An arginine on a loop of the target, a cupin type-2 domain-containing protein from Actinomycetes, brings a positive charge to a site it shares with an aspartate, a histidine and several leucine-bearing strands. Facing it is a helical minibinder of 78 residues. Every structure and verdict here comes from computation, with no affinity ever measured.

Target sequence: MIDRRTLIRNGGAAAAGALGVTALVPTAATAAPTGDGPRDAHHHCPADHTGPTGAVDPSDPTSGVTRTVLQRHPSPAQGWDTVQTLVQIPKGKESGRHSHPGVEVGYLVRGDVLMLFDDGRVLRLRTGDPFFIPTGAIHNARNVGEETTMMLSTYVVDETKPLVTTYEHGPAASRP

Starting binder sequence: SEKFREEYEQVSPDEIIIAQKYLFKRFEEIMNKDPKSPESKKQLKKIKDAFLLLYEVLKEKGGSTSEVDAMKKEIEAN

Structure prediction before any mutation:
């Protein structure tokens, strides 16, 4: 026998609400890729193709950090590329101080990050948090969690410049 | 200011201290390399301003300054 269940209250109608926090998750509309681009829609997981071949060096704060280009396309603005990367930061490691020749809009796929800026800004990021890096802002993503951090980063950058400029200006030769 | 409050609202006092130590390491790196060049002087001014801003944020959030007081003195002397 198929039982009828009670139609419970259509929730509608809720009047006079407690106006709590409205957490609006932006809906990222994913446009279908164009069918005839030279790059197709097939993604390769970076762990399959770009895993490091060497051991993580405990004395190097950026050892084992990878930035894998997932896709790169001309942007609608002439002279600018849209680049998407997967950034992986091992436990206890950091991206190092760097900048990009354009904006970065990112999403923390997994992990716990303290994003440190040379101008004193600090962002505490957890799994699911978006973040924005203005053009040329020098920043350092530090993994403060127990898992490898995974960040999905999308850039709109000057096509004539390297994606990453690194600012490691400490003494060239440490004392032996 | 209102922008100041929003920017640091979700950051703990301990995380502010981490950022101050990060800036101080940069201060030390520049002081050890070539502190007198025009570019270095510009960078040191930015670091000093940012460190001192975070010092006020730390106090405003009720954090102890004991871990960063010596760093503050050194930055202000240069």
């Amino acid at each position: 026998m198929i039982d009828r269940r009670t139609l419970i209250r259509n929730g509608g109608a809720a009047a006079a609400g407690a106006l709590g926090v409205t957490a609006l998750v932006p809906t990222a509309a994913t446009a279908a890729p164009t069918g005839d681009g030279p790059r197709d829609a097939h993604h390769h997981c970076p762990a399959d193709h770009t895993g490091p071949t060497g051991a993580v060096d405990p004395s190097d704060p950026t050892s084992g950090v990878t930035r894998t280009v997932l896709q790169r396309h001309p942007s609608p603005a002439q002279g600018w590329d849209t680049v998407q990367t997967l950034v992986q930061i091992p436990k206890g490691k950091e991206s190092g101080r760097h900048s990009h020749p354009g904006v970065e809009v990112g999403y923390l796929v997994r992990g716990d990050v303290l994003m440190l800026f040379d101008d004193g800004r600090v962002l505490r990021l957890r799994t699911g948090d978006p973040f924005f890096i203005p053009t040329g802002a020098i920043h350092n993503a530090r993994n403060v969690g127990e898992e490898t951090t995974m960040m999905l980063s999308t850039y709109v950058v000057d096509e004539t410049k390297p994606l990453v400029t690194t600012y490691e200006h400490g003494p060239a030769a440490s004392r032996p | 200011s209102e922008k100041f409050r929003e920017e640091y609202e979700q950051v703990s006092p301990d995380e502010i201290i981490i950022a101050q130590k990060y800036l101080f390491k940069r201060f030390e790196e520049i002081m050890n390399k070539d502190p007198k060049s025009p570019e270095s002087k510009k960078q040191l001014k930015k670091i000093k301003d940012a460190f001192l801003l975070l010092y006020e944020v730390l106090k405003e959030k009720g954090g102890s300054t004991s871990e960063v007081d010596a760093m503050k003195k050194e930055i202000e002397a240069n």

At the outset, the binder's second helix makes most of the contacts, lying against the target's Arg97, Leu114, Leu116 and Asp118, among others. Each new design is made from the working design, the best one so far.

The binder's Gln10 grazes the target's Arg124, while Ile18, in the second helix, rests on the target's Leu114 and Arg142. Would Q10E+I18D make the binder better? Probably not; it looks worse. No reliable pose emerges, but a charged aspartate is plausibly a poor partner for a greasy leucine.

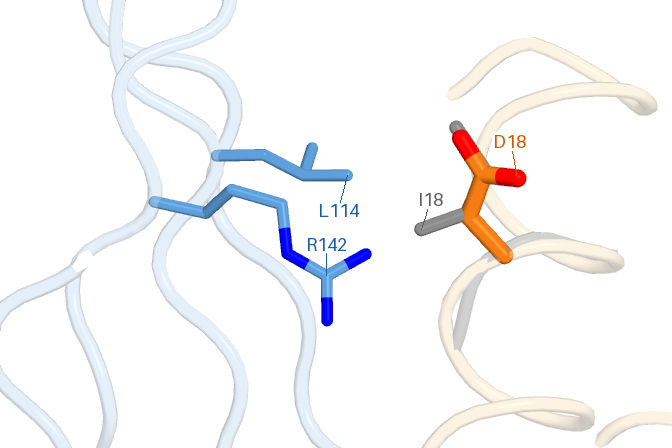
I18D is laid onto the earlier pose, with the old side chain gray, the new one orange and the target's Leu114 and Arg142 blue. These views use one predicted model apiece and draw its polar contacts as dashes; the text follows the consensus of the predictions, so the two can differ.

Besides Ile18 with those same partners, consider Glu29 in the second helix and Leu54 in the third, which brush the target's Gly170 and Gly120, respectively. What is the expected affinity change for I18T+E29D+L54F? A large decrease. The binder cannot be placed with confidence. Threonine's smaller nonpolar surface may be responsible, though the replacements cannot be separated.

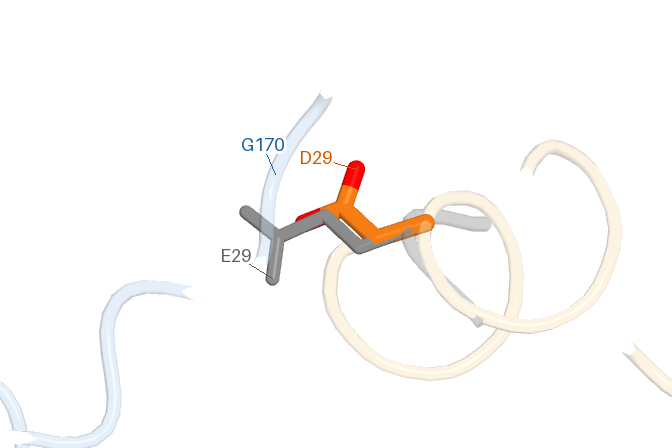
E29D is laid onto the earlier pose near the target's Gly170.

Lys59 and Lys73, in the binder's third and fourth helices, have no lasting contact with the target. What happens to binding with K59Q+K73A? It likely stays put. Neither new residue engages the target, which probably explains the indifference. The starting sequence remains the working design.

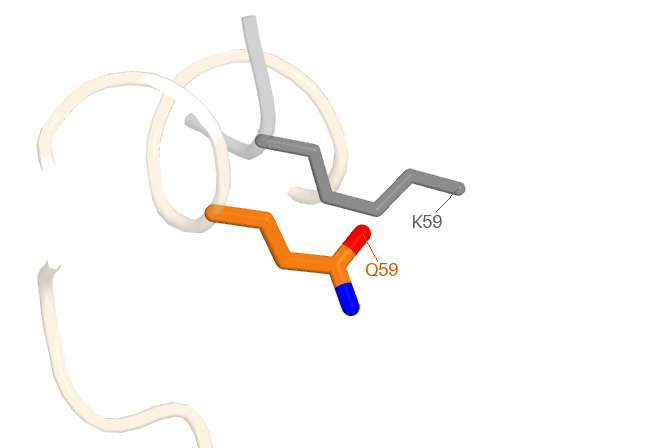
K59Q is shown with no target residue close enough to draw.

Tyr8, in the first helix, skims the target's Gly120 through Val122, and Ile18 still meets its leucine and arginine. Would Y8T+I18Y be a stronger or a weaker candidate for binding? Weaker, the prediction suggests. The pose shifts: Thr8 only grazes the target's Val122, while Tyr18 lies on the target's Leu116 and Arg142 and hydrogen-bonds to its Glu94. The ring may be too bulky for isoleucine's place, and a new hydrogen bond need not mean a better fit.

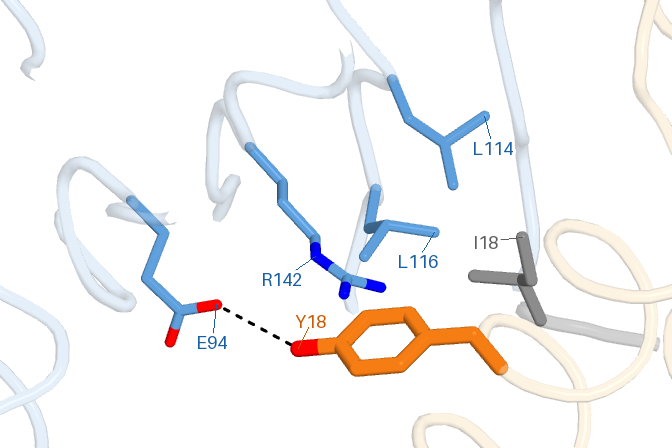
I18Y appears with the target's Glu94, Leu114, Leu116 and Arg142.

In the first helix, Phe4 has no steady partner and Glu7 just reaches the target's Arg121; farther along, Glu29 brushes the target's Gly170. Would F4Y+E7L+E29D make the binder better? Probably, yes, and by a wide margin, so this becomes the working design. Tyr4 lies along the target's Asp119 through Arg121, hydrogen-bonding to the aspartate. Leu7 settles on the target's Leu123, and Asp29 grazes its Glu168. Recruiting the first helix is a plausible explanation, though no single replacement can claim the gain.

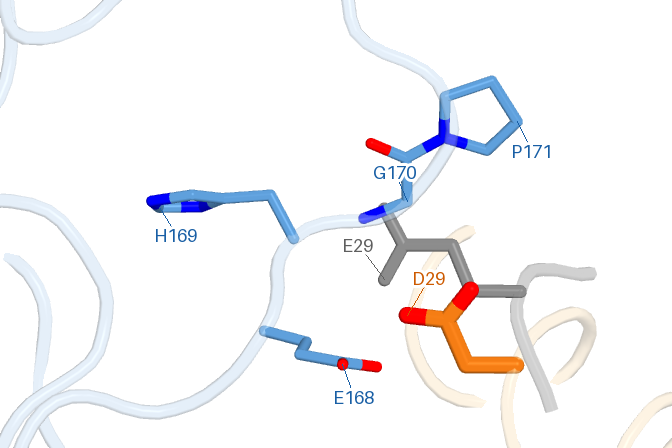
E29D appears beside the target's Glu168, His169, Gly170 and Pro171.

Lys25, in the second helix, lightly touches the target's Gly170 and Pro171, while Gln43, in the third, has no regular contact. How is affinity expected to change with K25E+Q43R? It should increase, and both replacements are carried forward. Glu25 leans on the target's His169, while Arg43 finds no steady partner. The unchanged Asp29 gains a salt bridge to the target's Arg97, plus packing and a hydrogen bond with that histidine. Removing a positive charge may help this end of the helix settle against the target's loops.

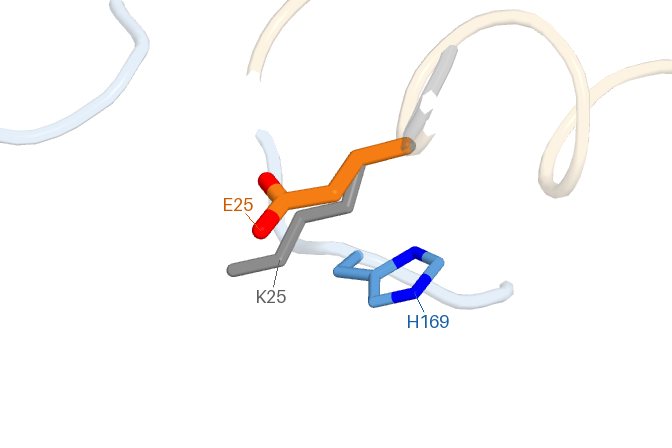
K25E is shown by the target's His169, with the old binder laid onto the new pose.

Tyr22, in the second helix, nestles among the target's Arg97, Leu116, Phe117 and Asn140 and hydrogen-bonds to its Asp118. Tyr4 bonds to the target's Asp119, and Glu28 skims its His169. What happens to binding with Y4D+Y22N+E28H? It likely goes down sharply. There is no dependable pose to inspect, but losing both aromatic rings presumably removes much of the packing.

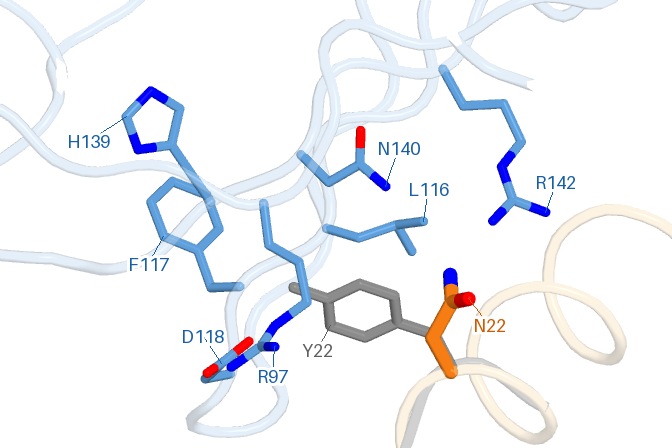
Y22N is laid onto the earlier pose among target residues including Arg97, Leu116, Asp118 and Asn140.

The binder's Glu25 and Asp29 both touch the target's His169, and the aspartate also bonds to the target's Arg97 and Gly170 backbone. Would E25A+D29L be a stronger or a weaker candidate? Far weaker, by prediction, with no trustworthy pose. Neither new side chain can form salt bridges or hydrogen bonds, so the polar network is probably lost.

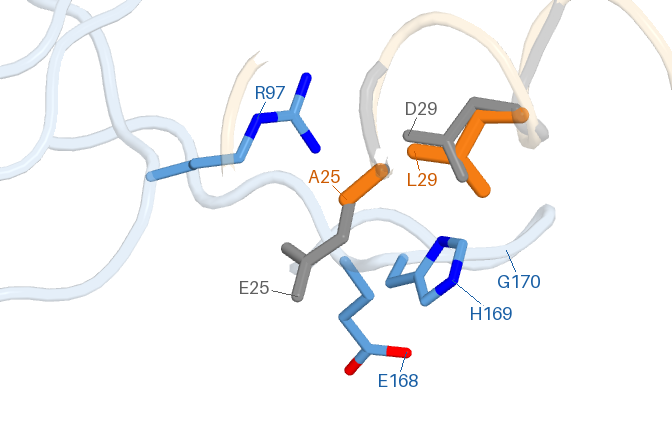
D29L and E25A are laid onto the earlier pose near the target's Arg97, Glu168, His169 and Gly170.

Glu6, in the first helix, makes no steady contact, whereas Tyr22 combines ring packing with its bond to the target's Asp118. Would E6V+Y22Q improve the binder? Probably not; it looks far worse, and its placement is uncertain. Glutamine can hydrogen-bond, but likely cannot stand in for a broad, flat ring.

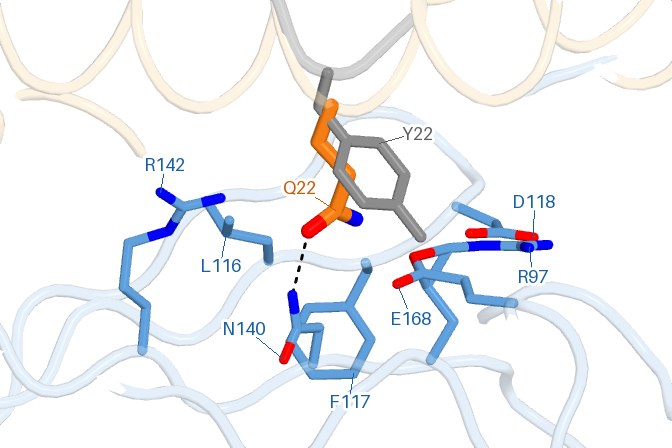
Y22Q appears among target residues including Arg97, Leu116, Asp118 and Asn140.

Tyr4 hydrogen-bonds to the target's Asp119, and Val11, in a binder loop, only skims the target's Leu114, Val122 and Arg124. What is the expected affinity change for Y4F+V11L? An increase, making this the working design. Phe4 gives up the bond but stays against the target's Gly120 and Arg121, while Leu11 now rests on its Val122. The longer leucine may fill a gap, and the hydroxyl seems dispensable.

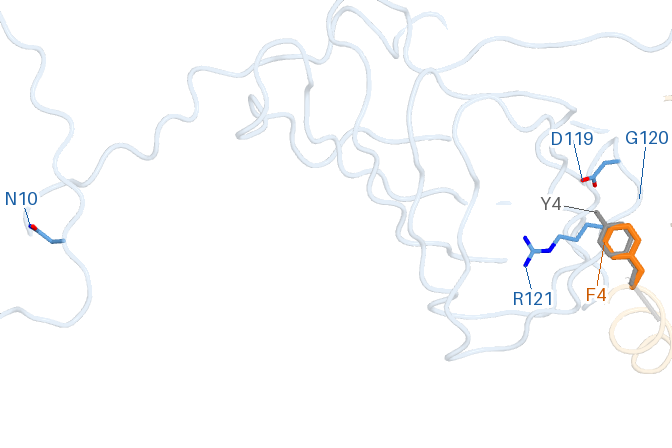
Y4F appears with the target's Asn10, Asp119, Gly120 and Arg121.

Phe4 now covers the target's Gly120 and Arg121, and Tyr22 still engages its Arg97, Leu116, Asp118 and Asn140. What happens to binding with F4I+Y22R? It likely falls steeply. No convincing pose is found. An arginine might pair with the target's aspartate, but it would also bring like charges together and sacrifice the ring.

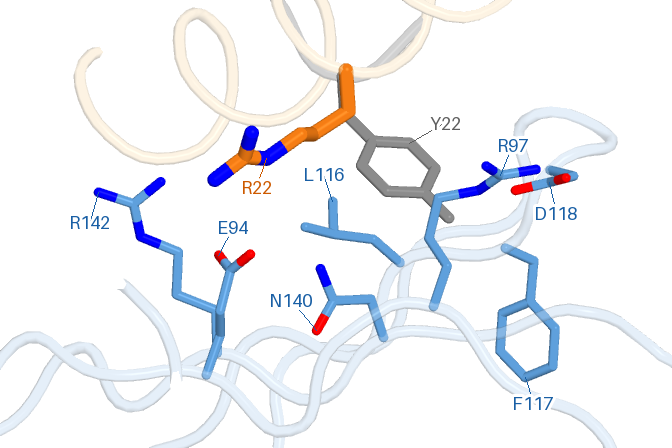
Y22R is laid onto the earlier pose among target residues including Arg97, Leu116, Asp118 and Arg142.

Glu15, in the second helix, touches the target's Leu114 and forms a salt bridge with its Arg124, while Tyr22 holds the contacts just described. Would E15W+Y22V be a stronger or a weaker candidate? Much weaker, as modelled. The binder shifts, putting Trp15 against the target's Asp112, Leu114, Arg124 and Val144, and Val22 against its Leu114, Leu116 and Arg142. Other contacts appear, including a salt bridge from Glu25 to the target's Arg142, but the binder's Leu7, Leu11 and Ile18 lose their former nonpolar partners. The replaced residues may have kept the helices aligned.

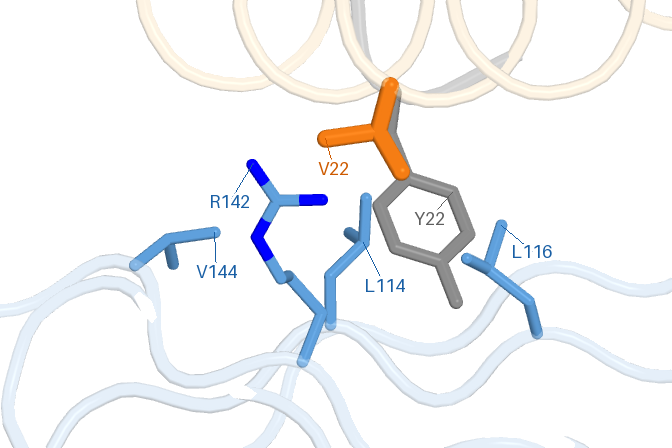
Y22V is shown by the target's Leu114, Leu116, Arg142 and Val144, with the old binder laid onto the new pose.

Leu7 sits on the target's Leu123, and Ile18 on its Leu114 and Arg142. Would L7F+I18K make the binder better? Probably not; it looks far worse. Both new residues keep their leucine partners, but Lys18 no longer rests against the arginine. A positive side chain plausibly suits that neighbour poorly, though the bulkier Phe7 may contribute.

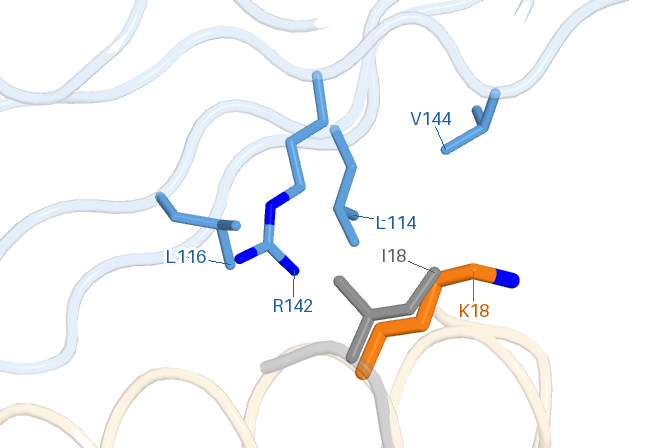
I18K appears with the target's Leu114, Leu116, Arg142 and Val144.

Phe4 lies on the target's Gly120 and Arg121, and Glu15 pairs with its Arg124. What affinity change is expected for F4Y+E15K? A large decrease. Tyr4 regains the bond to the target's Asp119, while Lys15 lies against the target's Leu114, Arg124 and Val144. Since Tyr4 serves in earlier working designs, trading a salt bridge for repulsion is the likelier cause.

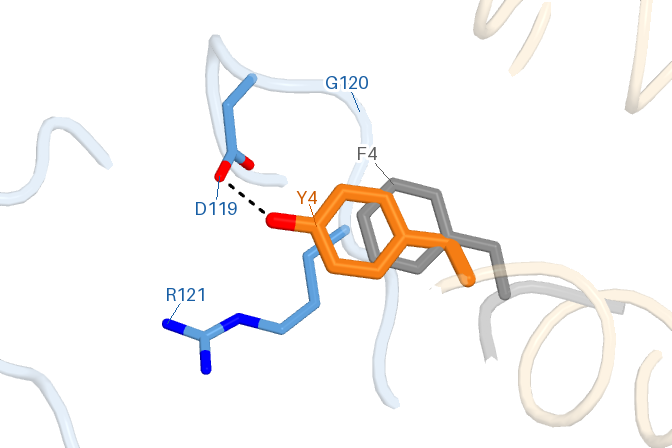
F4Y appears with the target's Asp119, Gly120 and Arg121.

Glu15 and Asp29 pair with the target's Arg124 and Arg97, respectively, and Ile47, in the third helix, grazes its Asp118. What happens to binding with E15L+D29W+I47Y? It likely drops a long way. Leu15 meets the target's Arg124 and Val144, Trp29 lies on its Glu168, Gly170 and Pro171, and Tyr47 bonds to its Asp118 backbone. These contacts apparently cannot repay the loss of both salt bridges and of some packing by the binder's Leu23 and Arg26.

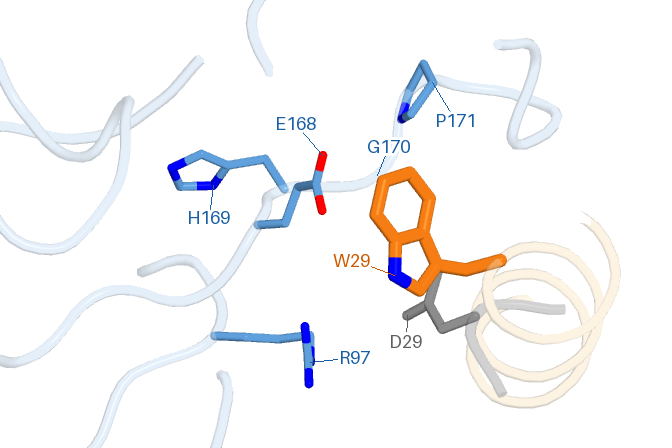
D29W appears with the target's Arg97 and Glu168 through Pro171.

Phe4 rests on the target's Gly120 and Arg121, Glu28 leans on its His169, and Glu56, in the third helix, has no steady partner. Would F4Y+E28Q+E56K be a stronger or a weaker candidate? Neither; it is predicted to be about equivalent, and the working design stands. Tyr4 bonds to the target's Asp119, while Gln28 and Lys56 make no lasting contact. The bond gained and the contact lost may both be minor, or may cancel.

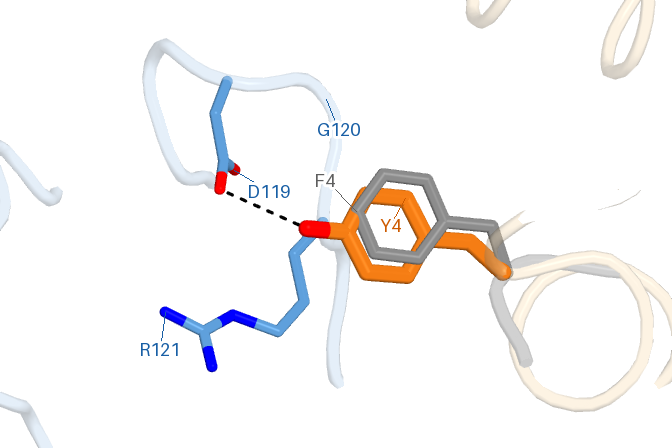
F4Y is shown by the target's Asp119, Gly120 and Arg121, with the old binder laid onto the new pose.

Phe4 keeps those partners, and Arg26, in the second helix, presses against the target's Asp118 and Arg97 despite sharing the latter's charge. Would F4Y+R26E improve the binder? Probably not; it looks far worse and yields no reliable pose. With Tyr4 tolerated elsewhere, suspicion falls on Glu26, which might attract the target's arginine but repel its aspartate.

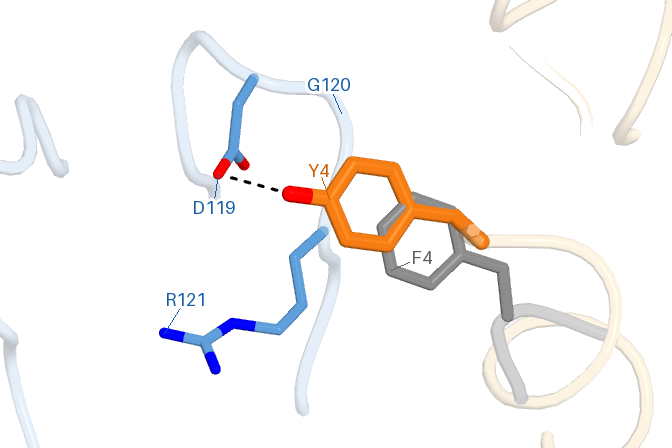
F4Y appears beside the target's Asp119, Gly120 and Arg121.

Glu25 touches the target's His169, while Arg26 spans its Arg97 and Asp118. What is the expected affinity change for E25Q+R26T? A decrease. Gln25 keeps the histidine contact and adds a backbone hydrogen bond, but Thr26 scarcely reaches the target. The binder's Arg43 now pairs with the target's Asp118, close to its Arg97, and Leu7 slips off the target's Leu123. Threonine may simply be too short.

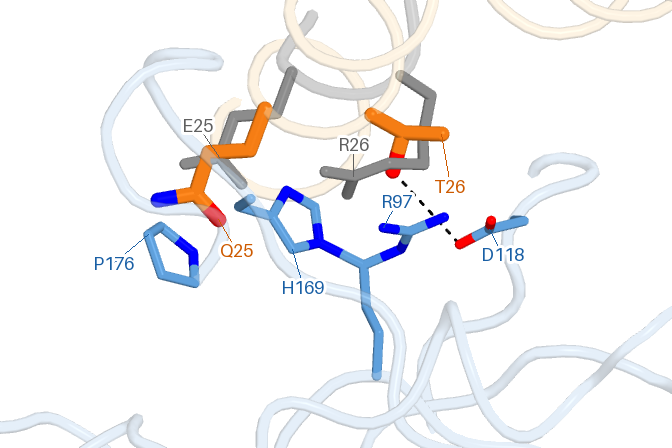
R26T and E25Q appear with the target's Arg97, Asp118, His169 and Pro176.

The best design overall carries E7L+V11L+K25E+E29D+Q43R, with position 4 back to phenylalanine. It is predicted to be far better than the start, and its interface is modelled with confidence.

Final binder sequence: SEKFRELYEQLSPDEIIIAQKYLFERFEDIMNKDPKSPESKKRLKKIKDAFLLLYEVLKEKGGSTSEVDAMKKEIEAN

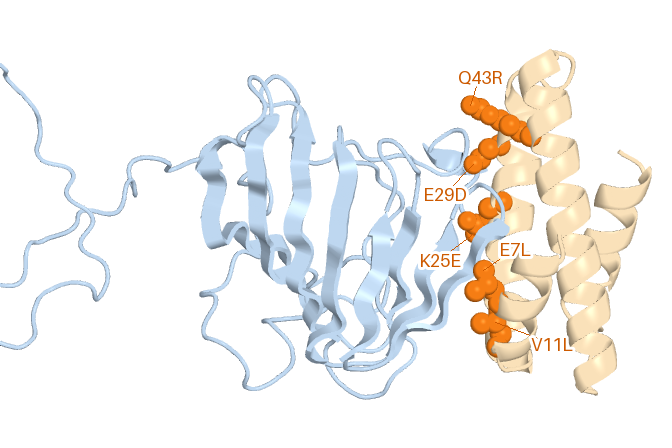
The final complex shows the target in pale blue, the binder in pale orange and the side chains that differ from the start as orange spheres.

The predictions favor a second helix with Ile18 on the target's Leu114 and Arg142, and Tyr22 on its Leu116, hydrogen-bonded to its Asp118. Acidic residues flank this centre: Glu15 pairs with the target's Arg124, Asp29 with its Arg97, and Glu25 joins Asp29 at the target's His169. The long Arg26 is favored despite the nearby like charge. Nonpolar Leu7 and Leu11 extend the interface over the target's Leu123 and Val122, while Tyr8 bonds to its Gly120 backbone, and either phenylalanine or tyrosine serves at binder position 4.

Because replacements come in groups, these preferences are inferences. They argue against polar, charged or bulky substitutes for Ile18, against losing the ring at 22, against a short or acidic residue at 26, and against trading the acids at 15 and 29 for greasy side chains or, at 15, a positive charge.